# Editing a nanobody against Gloeobacter ferredoxin

The starting design is a 113-residue nanobody that sits against a helical face of its target, ferredoxin from Gloeobacter.

Target sequence: MDGSQPAGSVQDQMWRCIDLCLSAHHMCLATAMHRIELGGEAADLAQVRLLLDCAELCQTHANLMSRQSEFHVRVSPLCAEACNRAATACEMLKDDPQAQACAKACRLASESCEKMTYAGSALGATA

Starting nanobody: DVQLQASGGGSVQAGGSLRLSCVASQNIDDLPGMGWYRQVPGSQRERVALIIPGQFKIAGSVEGRFTISRDNAKNSIYLQMNNLKPEDSAVYYCRALEDDDYWGQGTQVTVSS

Computed backbone of the complex, before any changes:
């Protein structure tokens, strides 16, 4: 049983990263609007801007990976950073299910983007 | 960790239908996404369907024939496969996006002419 499942490949990892970035993209857009609807401290301009920036970077990164653009390795660490910061901003809304789901999506996207950074760095570091 | 079990595969004649099921071990409402993938021996896995918050994606090769759905009460997602063709024969896997490198057992679909 322990060896029955197929081993992951770079392509499998890339599909996962694409899909996590698409999920984080949607969650960041939805959560930015959610924070505006909540108003008050939740609707802070800097935090809403961060979510919108993260959503844009996630979509861009997914697109670059989908067409196997060489630029995806350069965007990957920026996308990871934006996702980490977005996750932190969302985690601060402790009792908000929408924000907590967004934080989870962003943390997973960030971890996956970091994996894609290392994969690209390992291949390109000797060149 | 999200434990997923895929089932519902089998043999069917071309033009037929199958419905694959994937049952999760935890509540699926807040998951970042789940998808269906397939693999023919000797080839790389391809994504055939994805469900993420607010949207679905279906691979172009099966668009119009396959649909993905979910039933939150049963912690399940489904892949409805209609008008099956021999080239749809593969092992089908379901996967939660939370899982890194875990693919589970999959379910075999065999479409005969």
């Amino acid at each position: 049983m322990d060896g029955s499942q197929p081993a992951g490949s770079v392509q499998d990892q890339m599909w996962r990263c694409i899909d996590l970035c698409l999920s984080a993209h949607h969650m960041c857009l939805a959560t930015a609007m959610h924070r505006i609807e909540l108003g008050g401290e939740a609707a802070d301009l800097a935090q809403v801007r961060l979510l919108l920036d993260c959503a844009e970077l996630c979509q861009t990164h997914a697109n670059l990976m989908s067409r196997q653009s060489e630029f995806h390795v350069r965007v990957s660490p920026l996308c990871a950073e934006a996702c980490n910061r977005a996750a932190t901003a969302c985690e601060m809304l402790k009792d908000d299910p929408q924000a907590q789901a967004c934080a989870k999506a962003c943390r997973l996207a960030s971890e996956s983007c970091e994996k894609m950074t290392y994969a690209g760095s390992a291949l390109g570091a000797t060149a | 960790d999200v434990q997923l079990q895929a089932s519902g595969g089998g043999s069917v004649q071309a033009g037929g239908s199958l419905r694959l099921s994937c049952v999760a071990s935890q509540n699926i409402d807040d998951l970042p996404g789940m998808g269906w993938y397939r693999q023919v021996p000797g080839s790389q896995r391809e994504r055939v369907a994805l469900i993420i918050p607010g949207q679905f994606k279906i691979a172009g090769s099966v668009e119009g024939r396959f649909t993905i759905s979910r039933d939150n009460a049963k912690n399940s997602i489904y892949l409805q496969m209609n008008n099956l063709k021999p080239e749809d024969s593969a092992v089908y896997y379901c996967r939660a996006l939370e899982d890194d490198d875990y693919w589970g057992q999959g379910t075999q679909v065999t479409v005969s002419s």

All structures and binding outcomes here are computed predictions, not laboratory measurements. Numbering runs sequentially along each chain and follows no antibody scheme.

The binder's CDR2 covers target D19, L22, S23, H26 and M27, while CDR3 gathers around target R16 and reaches K104. In CDR1, P32 rests on target L20, A105 and L108. Framework residues R45 and R47 form salt bridges with target D12 and D19, respectively. Each mutant is made from the running best, initially this design, and compared with it.

## D to P at position 101

In CDR3, D101 only grazes target G8 and Q13. Following the edit to proline, predicted binding is reduced. P101 lies against target D12, and binder D100 stops resting on target R16. Proline may restrict the loop's backbone unfavorably, and it removes a negative charge near that arginine.

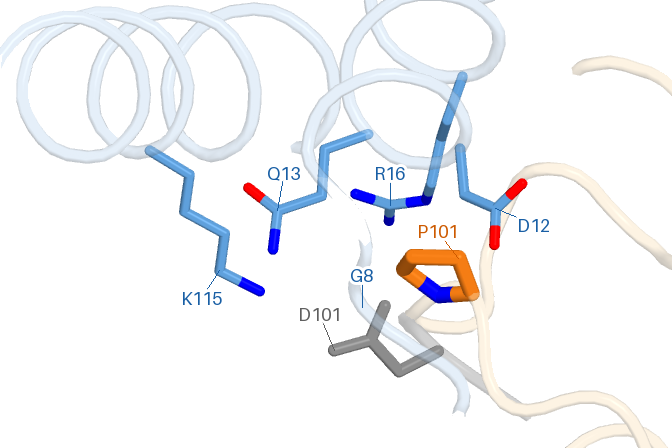
D to P at position 101, with the old side chain gray, the new one orange, and target residues including D12 and R16 blue. Throughout, dashed lines are the polar contacts of just the one model drawn; the text counts only contacts that most of the models share.

## P to S at position 53

P53 in CDR2 sits against target H26 and M27, with a backbone hydrogen bond to H26. Once serine is in place, the binder is predicted to bind far more loosely. No reliable bound arrangement emerges, so the cause is uncertain, though proline's rigid ring may help shape the loop.

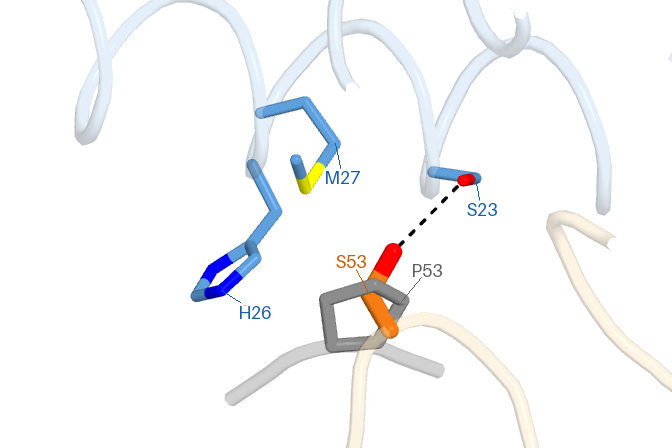
P to S at position 53, with target S23, H26 and M27.

## I to V at position 52 and G to T at position 54

In CDR2, I52 contacts target L22 and S23, and G54 skims H26. With both edits, predicted binding weakens sharply. The mutant cannot be placed on the target with confidence, and this pair alone does not show which edit is responsible.

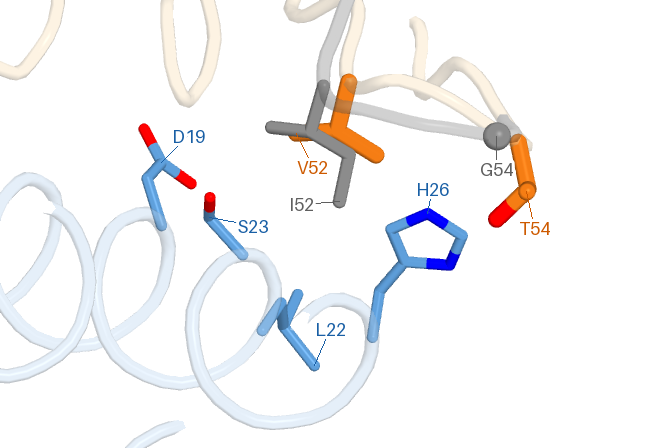
I to V at position 52 and G to T at position 54, with target L22, S23 and H26.

## I to V at position 52

Here the isoleucine against target L22 and S23 is shortened on its own. The mutant is predicted to be affinity-lowering. V52 keeps S23 but no longer reaches L22, and binder P32 loses target A105. Reduced nonpolar contact may explain the drop. Since it is milder than with the pair, threonine at 54 probably adds harm of its own.

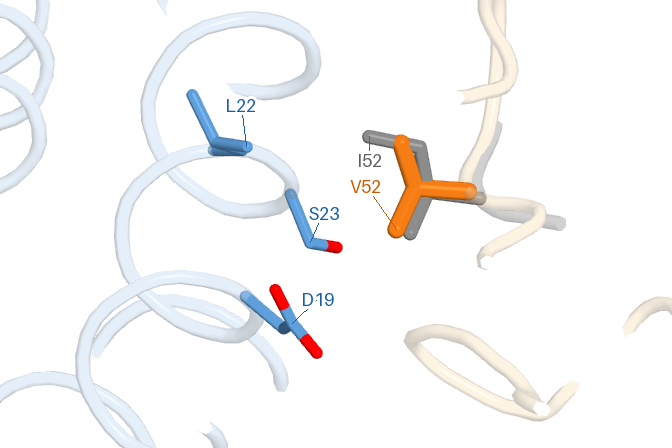
I to V at position 52, with target D19, L22 and S23.

## P to V at position 53

Valine replaces the proline that meets target H26 and M27. The mutant's modelled engagement fades greatly, leaving no dependable pose to inspect. As serine fares similarly, a nonpolar side chain of about proline's size seems insufficient, and backbone shape may matter more.

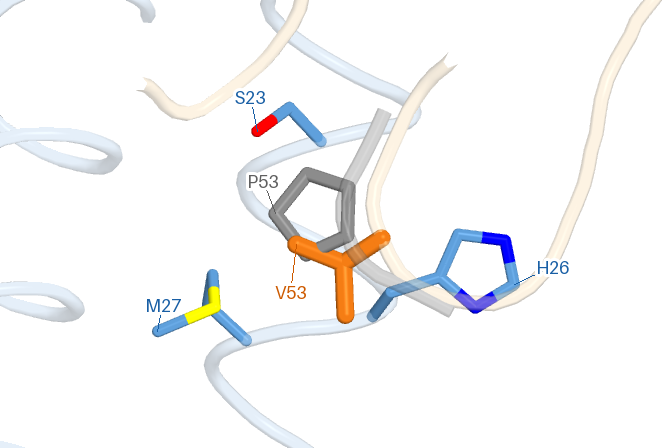
P to V at position 53, with target S23, H26 and M27.

## Q to A at position 55

Q55 in CDR2 makes only glancing contact with target H26. Following the edit to alanine, predicted binding is enhanced, and this mutant becomes the running best. Binder A55 and I52 both settle against H26, while framework Y37 and R45 gain contacts with target W15. Removing a long polar side chain plausibly lets the loop sit closer to the helix.

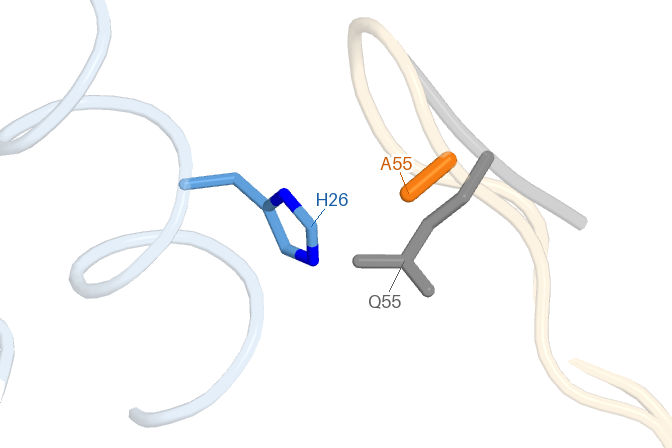
Q to A at position 55, with target H26.

## E to D at position 98 and D to E at position 99

Both CDR3 residues hydrogen-bond to target R16 through their backbones, and E98 forms a salt bridge with target K104. Once the acids are swapped, the binder is expected to bind more tightly, and both edits are carried forward. D98 keeps both interactions, whereas E99 only brushes target R16 and L108. The contacts do not explain the gain, and neither edit can be credited alone.

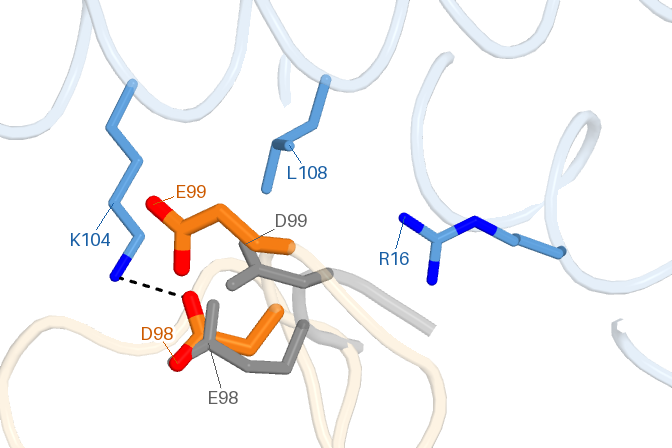
E to D at position 98 and D to E at position 99, with target R16, K104 and L108.

## I to V at position 52, alongside A55, D98 and E99

I52 now touches target H26 as well as L22 and S23. With valine, predicted binding holds about steady, and the running best keeps isoleucine. V52 gives up L22 but retains S23 and H26, and binder P32 regains target L108. These contacts may cushion an edit that is costly in the starting design.

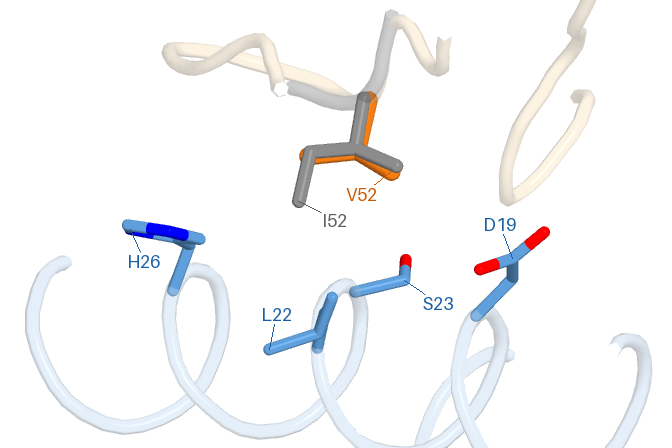
I to V at position 52, with target L22, S23 and H26.

## I to T at position 52

Threonine replaces the isoleucine lying across target L22, S23 and H26. The edit is predicted to be strongly affinity-lowering. T52 holds only S23. Threonine is about the size of valine, so the likely problem is its polar hydroxyl in a spot that favors hydrocarbon.

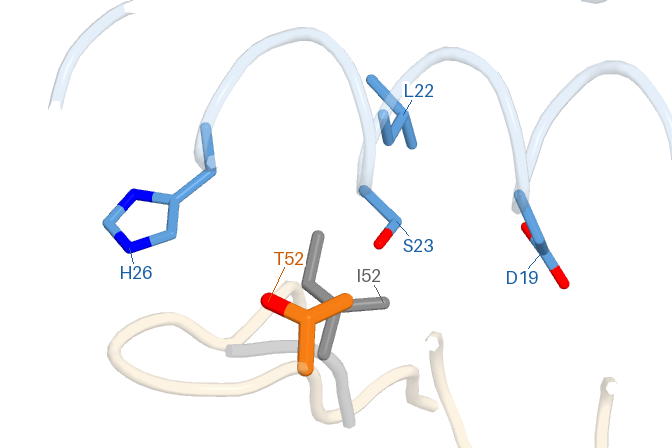
I to T at position 52, with target L22, S23 and H26.

## R to Q at position 95

R95 in CDR3 hydrogen-bonds to the backbone of target D12 and lies along R16. With glutamine, modelled engagement fades. Q95 makes neither contact and scarcely reaches target D19. Arginine's length and hydrogen bonding apparently outweigh the cost of sitting beside another positive charge.

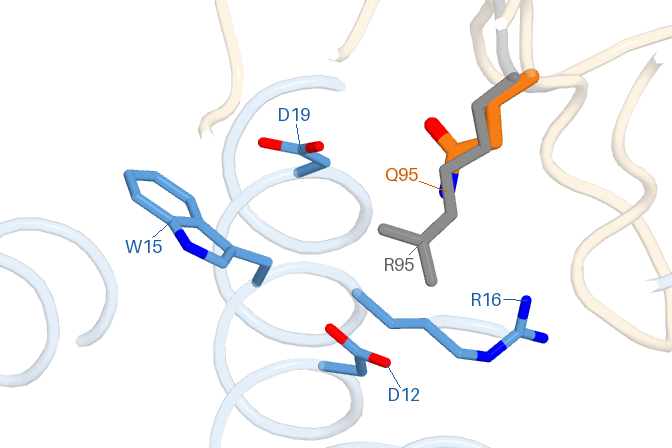
R to Q at position 95, with target D12, R16 and D19.

## L to G at position 50

L50 in CDR2 leans on target D19. Following the edit to glycine, predicted binding is reduced. G50 has no lasting target contact, binder Y37 loses its hydrogen bond to D19, and binder Q44 and I52 lose target Q11 and H26, respectively. The leucine probably helps seat the surrounding interface.

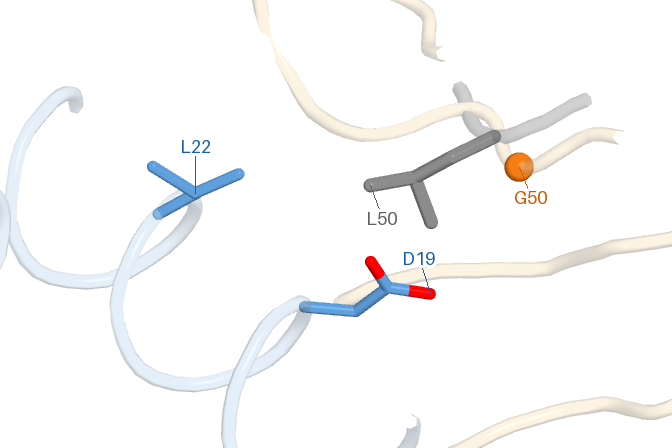
L to G at position 50, with target D19 and L22.

## R to W at position 95 and D to R at position 100

R95 engages target D12 and R16, while D100 by now only grazes R16. Once both edits are made, the binder is predicted to bind much more loosely. W95 and R100 hardly meet the target, and framework Y37 loses target W15 and D19. A bulky ring might fit poorly, or the new arginine might repel R16; the two effects are not separated.

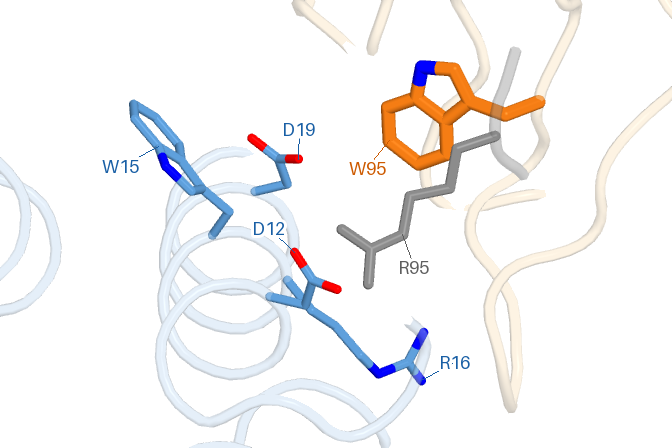
R to W at position 95, with target D12, W15, R16 and D19.

## P to Y at position 53

In the running best, P53 rests on target M27. With tyrosine, predicted binding weakens. Y53 keeps M27 and extends to target A30, so lost contact does not explain the result. Together with serine and valine, this suggests that proline's value lies in shaping CDR2.

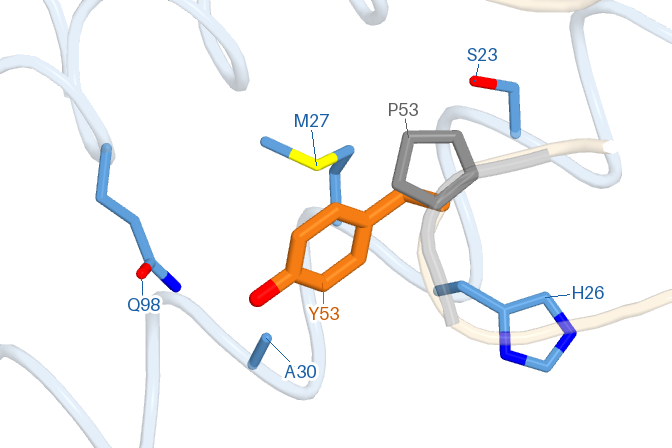
P to Y at position 53, with target H26, M27 and A30.

## I to V at position 52 and K to Y at position 57

I52 spans target L22, S23 and H26, and K57, also in CDR2, touches L22. The double mutant is predicted to be affinity-enhancing and becomes the running best. Y57 lies against L22 and H26 and hydrogen-bonds to H26, while V52 keeps S23 and H26. Valine alone is about neutral in the same background, so the gain probably comes from tyrosine, whose ring and hydroxyl suit a leucine beside a histidine.

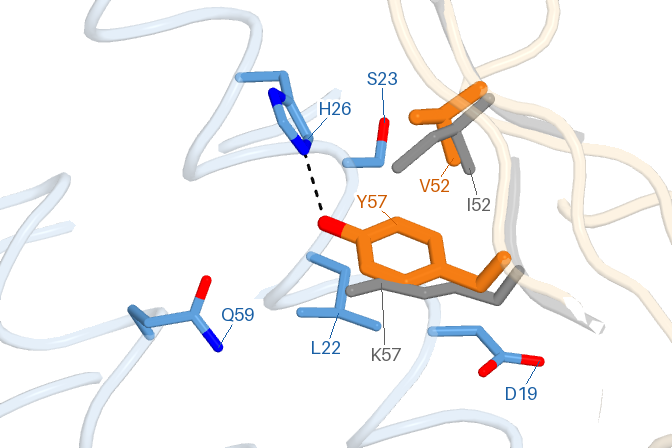
I to V at position 52 and K to Y at position 57, with target L22, S23 and H26.

## Y to D at position 57

Y57 covers target L22 and H26 and hydrogen-bonds to the latter. With aspartate, modelled engagement fades steeply. D57 retains only L22, and binder E99 and W103 lose target L108 and D12, respectively. A short, charged side chain seems a poor substitute for the ring's reach and surface.

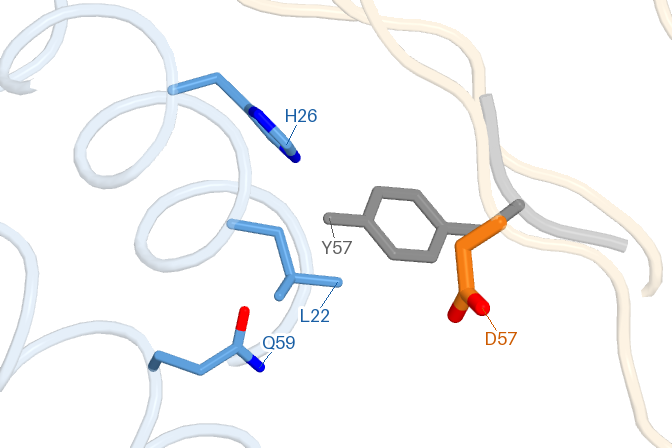
Y to D at position 57, with target L22, H26 and Q59.

## V to L at position 52 and D to N at position 101

V52 contacts target S23 and H26, and D101 now forms a salt bridge with target R16. Following these edits, predicted binding is reduced. L52 trades H26 for L22, neutral N101 loses the salt bridge, and the bridge from binder D98 to target K104 also disappears. Weaker charge pairing is a plausible cause, though leucine may contribute.

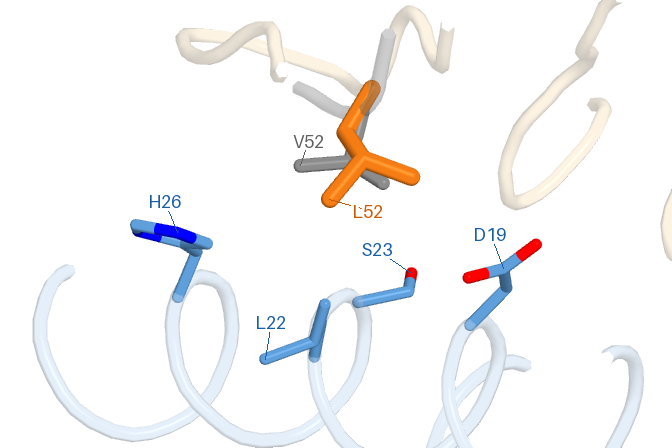
V to L at position 52, with target L22, S23 and H26.

## Y to K at position 57 and D to S at position 101

Y57 holds target L22 and H26, while D101 pairs with target R16. Once both are replaced, the binder is expected to bind far more loosely. K57 touches only L22, S101 offers R16 a hydrogen bond in place of a salt bridge, and binder R45 loses its bridge to target D12. Weakening both loops at once may account for the large drop.

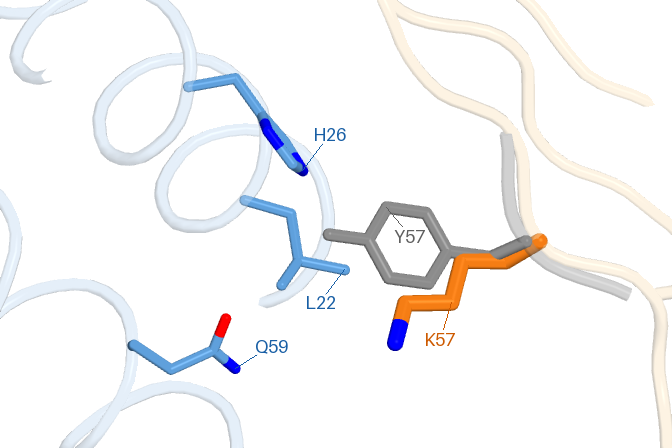
Y to K at position 57, with target L22, H26 and Q59.

## Y to R at position 57 and D to T at position 100

Y57 sits on target L22 and H26, whereas D100 has only a faint contact with target R16. With this pair of edits, predicted binding weakens. R57 keeps L22 and hydrogen-bonds to target Q59 but loses H26, and T100 stays peripheral. Losing H26 is the likelier cause, although the edits are not tested separately.

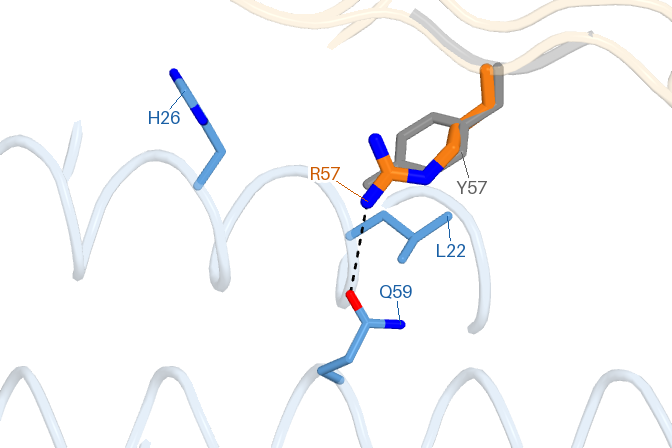
Y to R at position 57, with target L22, H26 and Q59.

## A to P at position 55 and Y to D at position 57

A55 and Y57 both meet target H26, and Y57 also covers L22. The mutant's modelled engagement fades. P55 touches target A30, D57 has no stable contact, binder I58 moves onto H26, and binder P53 leaves M27. The drop is smaller than with aspartate alone, so proline may partly compensate by repositioning the loop.

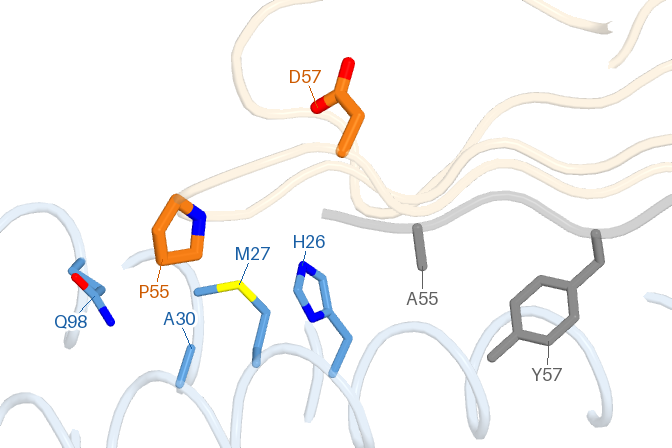
A to P at position 55 and Y to D at position 57, with the old binder overlaid on the new pose beside target H26, M27 and A30.

## The best design overall

The best design carries I to V at position 52, Q to A at 55, K to Y at 57, E to D at 98 and D to E at 99. It is predicted to bind far better than the start, with a confidently modelled interface.

Final nanobody: DVQLQASGGGSVQAGGSLRLSCVASQNIDDLPGMGWYRQVPGSQRERVALIVPGAFYIAGSVEGRFTISRDNAKNSIYLQMNNLKPEDSAVYYCRALDEDDYWGQGTQVTVSS

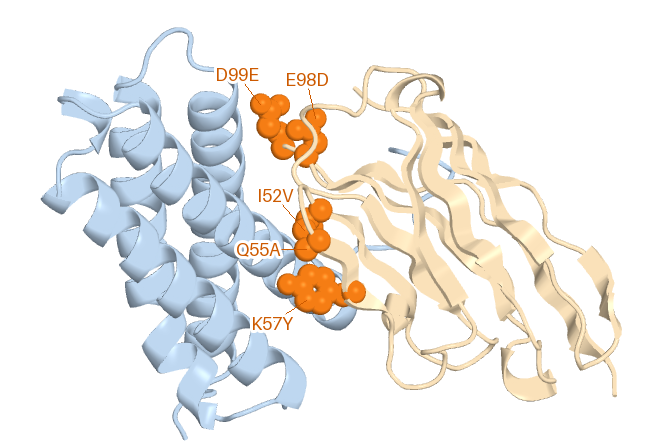
The whole final complex, with the target pale blue, the binder pale orange and side chains that differ from the start as orange spheres.

## What this target wants from a binder

The predictions favor a CDR2 that fits closely over target D19, L22, S23, H26 and M27. That means leucine's bulk at binder position 50, nonpolar valine or isoleucine at 52, proline at 53, a small alanine at 55, and tyrosine at 57 to cover L22 while hydrogen-bonding to H26.

In CDR3, they favor arginine at 95 reaching the backbone of target D12, and acids facing the target's positive charges: D98 toward K104 and D101 toward R16. D98 is supported only as a pair with E99. Binder P32, Y37, Q44, R45, R47, L97 and W103 also carry the modelled interface, although no mutant tests them.

The predictions argue against replacing P53, Y57 or R95 with the alternatives tried, and against threonine at 52, glycine at 50, proline at 101 and probably threonine at 54. A new contact alone is no assurance of better predicted binding, as Y53 shows, and valine at 52 shows that an edit's effect can depend on the rest of the binder.